The starting design is a nanobody set against a mostly helical face of the ribulose bisphosphate carboxylase small subunit from Cyanophyceae, which it meets with all three CDR loops and part of its framework. Every structure and binding outcome here comes from computation, not from experiment.

Target sequence: MKRKACLLLATIQLSPEVVEQLQQLLSTGYHIGIEYADRRRFRTSSWKSAQSITASAQSDAIETVSAILSEHSGEYVRIIGIDPKAKRRVVEKIIQRPAS

Starting nanobody: QVQLVESGGGLVQAGGSLRLSCAASGSTSGIEAMGWYRQAPGKQRELVAAITSDGITKYADSVKGRFTISRGNAKNTVYLQMNSLSVEDTAVYYCAALLDEYDSSIRRDVYKFYWGQGTQVTVSS

Predicted structure:
């Protein structure tokens, strides 16, 4: 399977809402942070940081988010939009929750 | 712009079959994949099946072996054959097209989803 086909399939598998959120952040020039938490950490708001996305390409964002969602299956995962000039979190959106 | 028109939904008894159709029109040259997503009440829209322009297919685990996606001769039409239906398959089914389009704000090509109106599939026990 060629890299373009793998990216296409990863895009198809992501929730459309996630793909649209990623594109909105990229179009605005914000950096994208990704955080995760198990159930205990979620209850105490003690999120851990995963890899950040600083590239401007949608493909890099999709590949990174897809990998993190797979690596942290069964955990909460959220996207953080970061204004790079102000160093300020402007978006926080949970994109994965544990089953029931 | 791409327009998608679905057909074939309806009410069917458990164990039965349905065949969904979707036709794309408009600026279809950029279509990289077409497929079906479904949404049950209170849930996010989820992948059911998709087929790429190269003919590579992907299925949700929950439908493998029961559902089959195929393309029509014109390549702008996709079909979803749904066999052995159960009540858990009840949802609104949306045809989707995924296009590779230029985004001038970032000066790069991006993938963008286009959607049909949705068709209700209801499986009774």
């Amino acid at each position: 399977m060629k890299r373009k086909a793998c990216l296409l399939l990863a895009t198809i598998q992501l929730s459309p809402e996630v793909v649209e959120q990623l594109q909105q952040l990229l179009s605005t020039g914000y950096h994208i942070g990704i955080e995760y938490a198990d159930r205990r950490r979620f209850r105490t708001s003690s999120w851990k940081s995963a890899q950040s996305i600083t590239a401007s390409a949608q493909s890099d964002a999709i590949e990174t988010v897809s990998a993190i969602l797979s690596e942290h299956s069964g955990e909460y995962v959220r996207i953080i939009g970061i204004d790079p000039k102000a160093k300020r979190r402007v978006v926080e959106k949970i994109i994965q929750r544990p089953a029931s | 712009q791409v327009q998608l028109v679905e057909s074939g939904g309806g009410l069917v008894q458990a164990g039965g079959s349905l065949r969904l159709s979707c036709a794309a029109s408009g600026s279809t040259s950029g279509i990289e994949a077409m497929g079906w997503y479904r949404q049950a009440p209170g849930k996010q829209r989820e992948l059911v099946a998709a087929i790429t322009s190269d003919g590579i297919t992907k299925y949700a685990d929950s439908v493998k072996g029961r559902f089959t996606i195929s393309r029509g001769n014109a390549k702008n039409t996709v079909y979803l054959q749904m066999n052995s239906l159960s009540v858990e398959d009840t949802a609104v089914y949306y045809c989707a097209a995924l296009l590779d389009e230029y985004d001038s704000s970032i000066r790069r090509d991006v993938y963008k989803f286009y959607w049909g109106q949705g068709t209700q599939v209801t499986v009774s026990s």

Residues are numbered sequentially along each chain, not by an antibody scheme. The target's L8, L9, T11 and I12 form a largely nonpolar patch, covered by the binder's A33, L47, A50, T52, I56, L98 and Y111. Beside it, binder E32 forms a salt bridge with target K4, binder K58 lies against target Q13, and the binder's Y37, F113 and W115 gather around target P16. The CDR3 stretch from D103 to Y111 reaches the target's Q23 and S27 and its S56–Q58 segment.

Each variant is made from the baseline, the best design so far, and compared with it. Substitutions carry forward only when their variant becomes the new baseline.

What does I56L/L98Q/I106V do to the starting design?

Result: Predicted affinity decreases sharply. In the baseline, binder I56 touches target L9, binder L98 rests on target L8 and T11, and binder I106 meets target S27. The variant cannot be placed reliably on the target, so its contacts are unknown. L98Q is the largest chemical change, putting a polar amide against the nonpolar patch. That makes it a plausible cause, though the other substitutions may contribute.

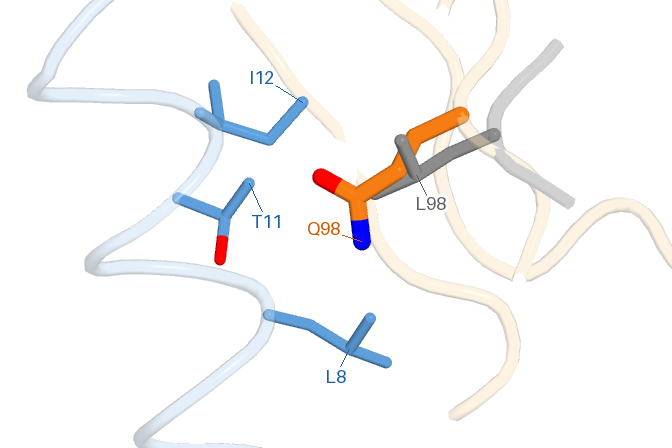
The binder's L98Q substitution is shown with the old side chain in gray, the new one in orange, and target L8, T11 and I12 in blue. Throughout, dashed lines are the polar contacts of just the one model drawn; the text goes by what most predictions agree on, which may be fewer bonds.

How does L98M/D103S/R108L, entirely within CDR3, compare with the baseline?

Result: The predicted effect is negative. Binder M98 keeps the contacts with target L8 and T11 and adds I12. Binder S103 loses the aspartate's hydrogen bonds to target Q23 and S27, while binder L108 stays against target A57 but lacks the arginine's hydrogen bond to target S56. Nearby, binder I106 picks up target L26. The variant thus gains nonpolar contact and still fares worse, with no single substitution identifiable as the cause.

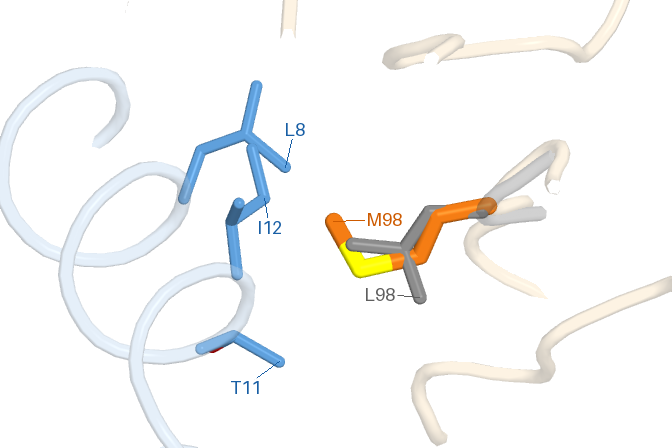
L98M in the binder is shown beside target L8, T11 and I12.

What follows when D109S removes a negative charge from CDR3?

Result: Predicted affinity is essentially unchanged, and the baseline stays. Neither aspartate nor serine makes a lasting contact with the target, which probably explains why the charge matters so little.

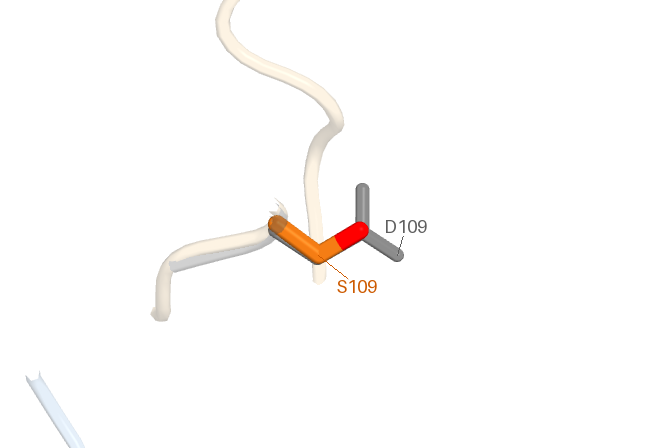
The binder's D109S substitution is shown with no target residue near enough to draw.

How does the nanobody fare with S53D/K58D/I106L?

Result: This variant brings a predicted loss. Binder position 53, in CDR2, has no stable target contact before or after. Binder D58 hydrogen-bonds to target Q13, which the lysine simply lay against, and also touches target L9. Binder L106 keeps target S27 and adds L26. These added contacts do not explain the loss. The extra carboxylates in CDR2 might be costly to draw away from water, but the changed shape at 106 could also matter.

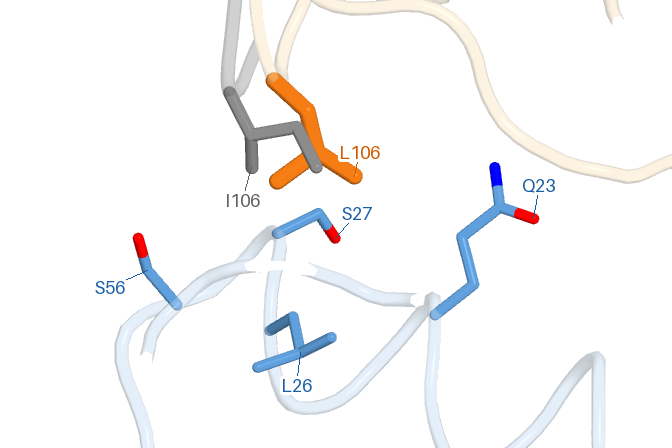
I106L in the binder is shown with target Q23, L26, S27 and S56.

What happens when D103L puts a nonpolar side chain in place of a CDR3 aspartate?

Result: The predicted effect is neutral, so D103 stays. The aspartate hydrogen-bonds to target Q23 and S27, whereas the leucine only grazes Q23. Those bonds appear to add little net benefit, perhaps because water can satisfy the same groups. Their removal alone is therefore an unlikely explanation for the predicted loss with L98M/D103S/R108L.

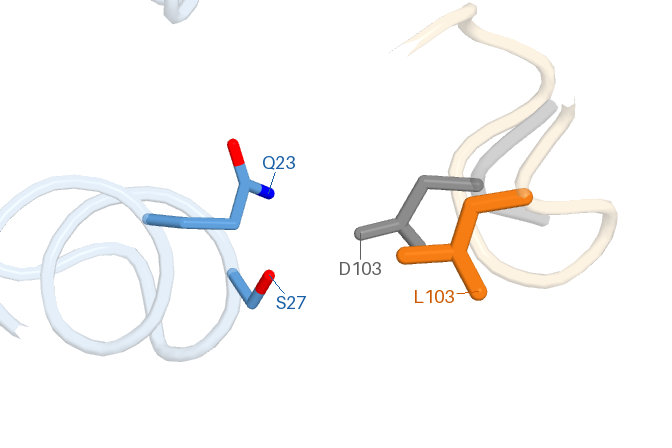
The binder's D103L substitution is shown next to target Q23 and S27.

What is the effect of A33L/L98Y/D103S?

Result: There is a large predicted loss. In the baseline, A33 of CDR1 touches target L8 and I12, and binder L98 touches target L8 and T11, so both enlarged side chains face the same stretch of helix. Binder D103 bonds to target Q23 and S27 farther along. No dependable bound arrangement emerges for the variant. Since replacing D103 with leucine is tolerated, crowding at 33, 98 or both is the likelier explanation.

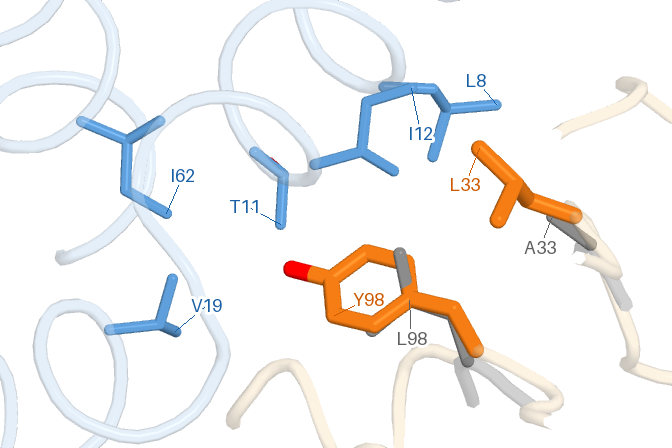
L98Y and A33L in the binder are shown with target L8, T11, I12, V19 and I62.

How does an aromatic ring in CDR2, from I56Y, affect the design?

Result: Predicted affinity holds about level, and the substitution is not kept. The isoleucine contacts target L9, while the tyrosine instead reaches target M1 and A5. One set of contacts seems to compensate for the other, suggesting that this position has room for different shapes.

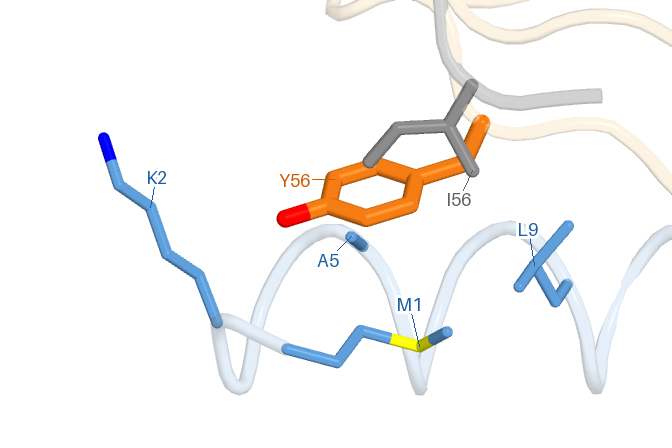
The binder's I56Y substitution is shown near target M1, K2, A5 and L9.

What comes of changing CDR1 and CDR2 together with E32W/I56M/K58R?

Result: Predicted affinity decreases. Binder W32 lies against target K4 and L8 but cannot reproduce the glutamate's salt bridge to K4. Binder M56 retains target L9, and binder R58 keeps target Q13 while adding L9. The unchanged binder T52 loses touch with target L8. The missing charge pair is a reasonable suspect, although this variant does not isolate it.

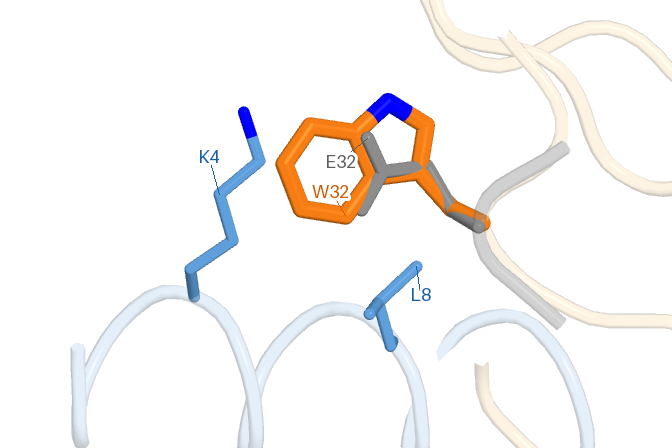
E32W in the binder is shown beside target K4 and L8.

Where does K58M/Y111L/F113Y leave the design?

Result: The predicted effect is positive, and this variant becomes the baseline. Where binder K58 touched only target Q13, M58 spans target L9, I12 and Q13. Binder L111 preserves the tyrosine's contacts with target L7, L8 and T11, along with the backbone hydrogen bond to target Q58. Binder Y113 sits against target P16 and V19 as the phenylalanine did. Elsewhere, binder Y37 gives up its hydrogen bond to the backbone of target I12.

A flexible, uncharged methionine plausibly suits the nonpolar patch better than lysine does. The three substitutions arrive together, however, so the credit belongs to the set.

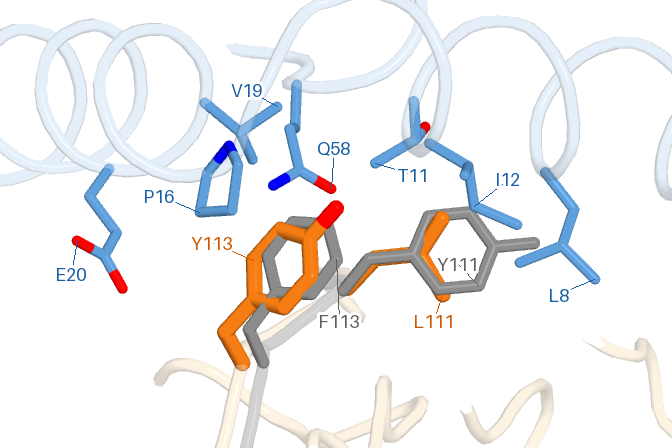
The binder's Y111L and F113Y substitutions are shown with target L8, T11, I12, P16, V19, E20 and Q58.

What does V110F, a larger side chain in CDR3, do on this baseline?

Result: Predicted affinity increases, and F110 joins the baseline. Both valine and phenylalanine contact target Q23 and Q58, so the partners are the same. The broad ring may cover the glutamine side chains more fully, since even polar residues offer methylene groups and flat amide faces to rest against. The predicted gain comes despite the loss of a baseline hydrogen bond between binder W115 and target E20.

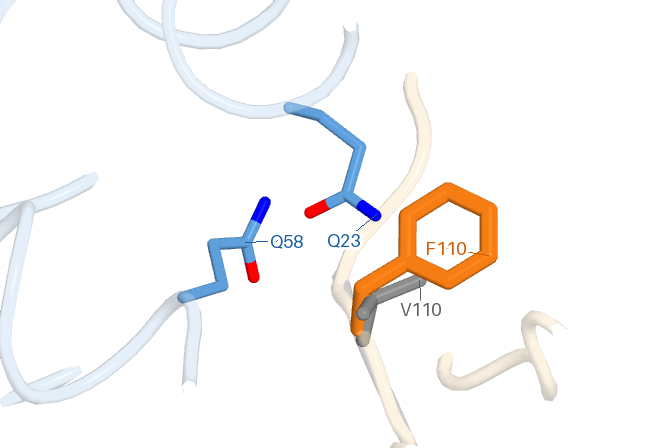
V110F in the binder is shown with target Q23 and Q58.

How does the design respond to Y113L, farther along CDR3?

Result: The predicted effect is strongly negative. The baseline tyrosine lies against target P16 and V19, and with leucine the modelled complex is too uncertain to assign contacts. Phenylalanine and tyrosine both fit here, which suggests that nonpolar character alone is insufficient. Aromatic faces often stack well on proline, and a branched leucine cannot offer that flat surface.

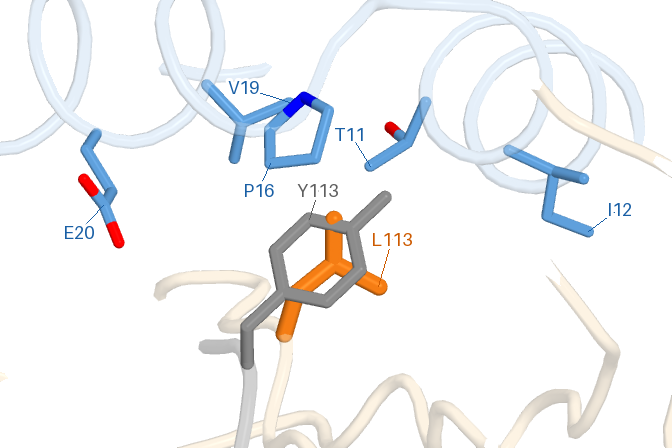
The binder's Y113L substitution is shown among target T11, I12, P16, V19 and E20.

What happens with E32I/F110T/L111S?

Result: Predicted affinity decreases steeply. Binder I32 keeps target L8 but loses the salt bridge to target K4. Binder T110 holds target Q58 but no longer reaches Q23. Binder S111 retains the backbone hydrogen bond to target Q58 while giving up the contacts with target L7, L8 and T11. Elsewhere, binder D103 loses its bond to target S27 and binder I106 leaves target L26, though binder Y113 gains a hydrogen bond to the backbone of target T11.

Reduced nonpolar coverage and the missing charge pair probably both contribute, in unknown shares. The surviving backbone bond at 111, which needs no particular side chain, is not enough to offset the changes.

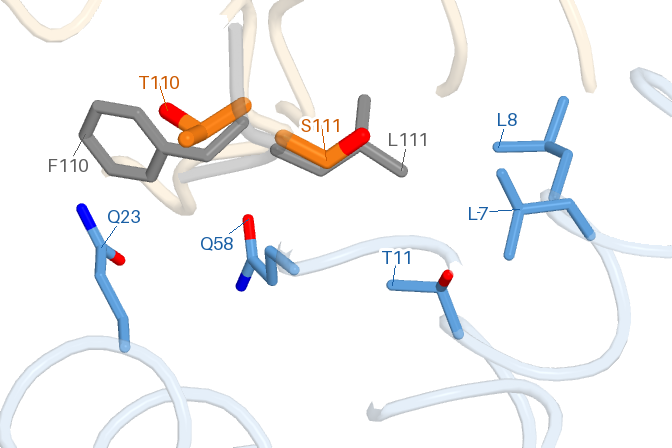
L111S and F110T in the binder are shown with target L7, L8, T11, Q23 and Q58.

What does L98Y do on its own?

Result: A large predicted loss follows. In this baseline binder L98 contacts target T11, and the tyrosine extends to target L8 and I12 as well. Binder Y37 gains a hydrogen bond to the backbone of target I12, and binder Y113 both touches target T11 and bonds to its backbone. Binder I106, meanwhile, loses target L26.

The mostly added contacts do not account for the outcome. One possibility is that the bulky ring forces the nanobody to sit differently on the helix. Whatever the cause, L98Y alone is enough for a large predicted loss here, which strengthens the suspicion against it in A33L/L98Y/D103S.

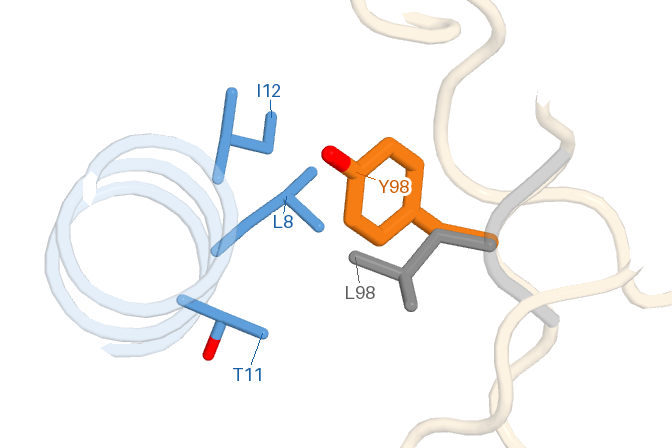
The binder's L98Y substitution is shown beside target L8, T11 and I12.

What is the effect of adding a positive charge to CDR3 with S105R?

Result: There is no clear predicted gain or loss, and S105 remains. The serine hydrogen-bonds to the backbone of target S27, while the arginine makes only glancing contact with that residue. As with D103L, a hydrogen bond to this part of the target appears dispensable.

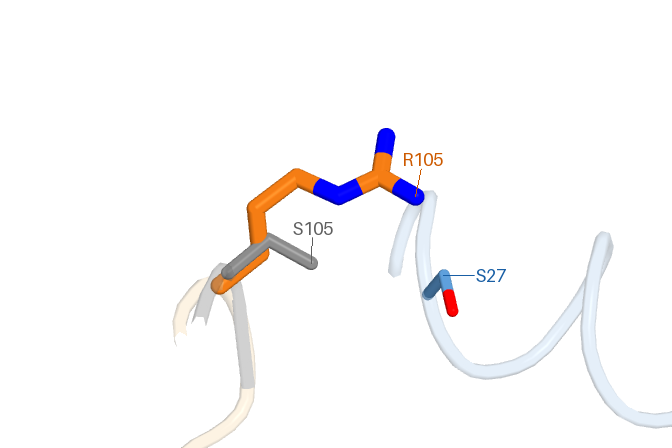
S105R in the binder is shown next to target S27.

How does I106T, at the neighboring position, compare with the baseline?

Result: It yields a predicted gain and is carried forward. The isoleucine contacts target L26 and S27. The threonine keeps only L26, while binder S105 now settles against target S27. These contacts do not clearly explain the improvement. Threonine is branched like isoleucine but smaller and more polar, so it may let the loop sit more comfortably or suit a partly exposed site.

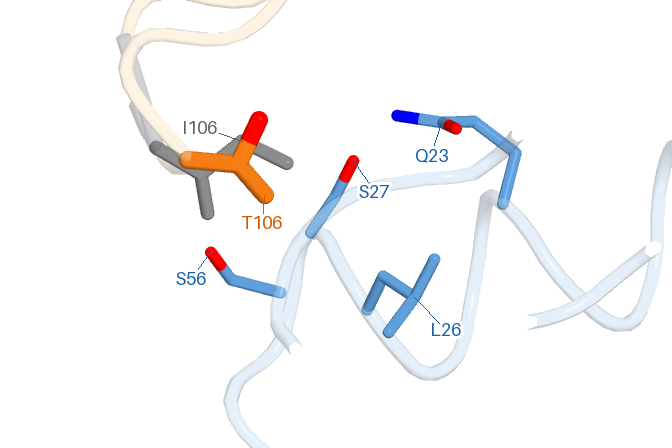
The binder's I106T substitution is shown with target Q23, L26, S27 and S56.

With T106 in the binder, what does S105R do?

Result: Predicted affinity stays about the same, so the baseline keeps its serine. Both serine and arginine rest against target S27 in this setting. The longer, charged side chain finds no additional partner, consistent with a tolerant position.

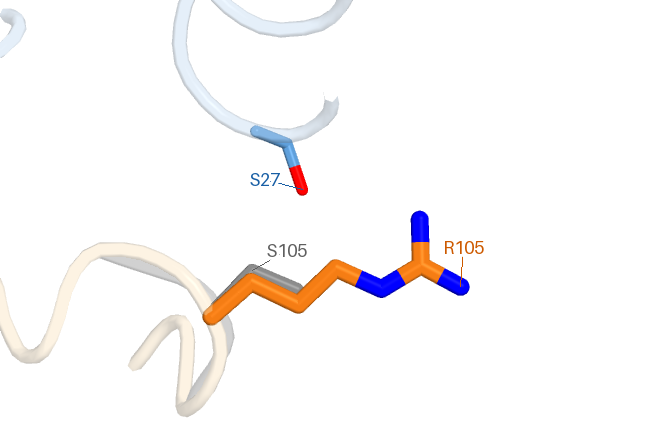
S105R in the binder is shown alongside target S27.

What does D109S do on the current baseline?

Result: The predicted effect is again neutral, and D109 is retained. Neither side chain engages the target in a sustained way, even with the neighboring binder positions 110 and 111 changed.

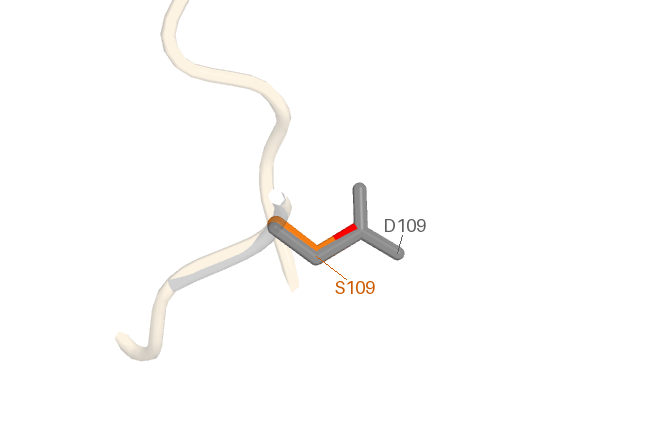
D109S in the binder is shown without target residues, as none lies close enough to draw.

The best design overall carries K58M/I106T/V110F/Y111L/F113Y. It shows a large predicted gain over the starting nanobody, and its interface is modelled with confidence.

Final nanobody: QVQLVESGGGLVQAGGSLRLSCAASGSTSGIEAMGWYRQAPGKQRELVAAITSDGITMYADSVKGRFTISRGNAKNTVYLQMNSLSVEDTAVYYCAALLDEYDSSTRRDFLKYYWGQGTQVTVSS

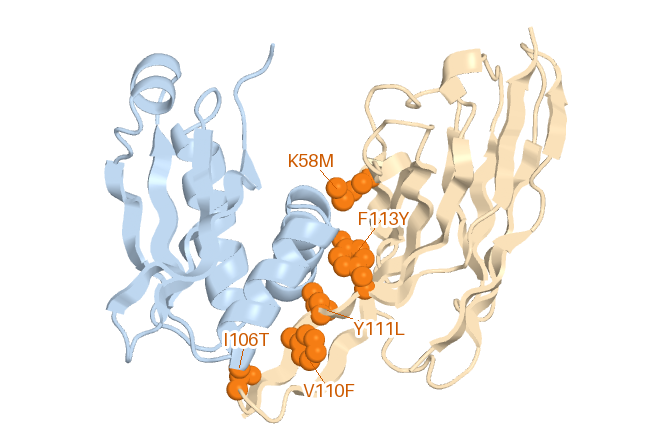
The whole final complex is shown with the target in pale blue, the binder in pale orange, and the side chains that differ from the start as orange spheres.

The predictions favor a binder that covers the target's nonpolar helical patch, from L7 to I12, with well-fitted nonpolar side chains. Leucine at binder positions 98 and 111 and methionine at 58 serve this role, supported by L47, A50, T52 and I56, although M58 and L111 are favored only as part of a combined change. Aromatic rings are preferred at binder 110, against target Q23 and Q58, and at binder 113, against target P16 and V19. Threonine is preferred to isoleucine at binder 106, beside target L26. Acidic partners for target K4 also seem worth keeping, and binder E32 and D100 both form salt bridges with it in the final model.

Binder positions 56, 103, 105 and 109 tolerate the single substitutions tried but offer no predicted gain from them. The predictions most clearly disfavor tyrosine at binder 98 and leucine at binder 113. Less directly, because the evidence comes from combined changes, they argue against other replacements for L98, small polar side chains at 110 and 111, and removal of the negative charge at 32. Against this target, the predicted benefit seems to depend more on how well each side chain fits than on how many contacts it adds.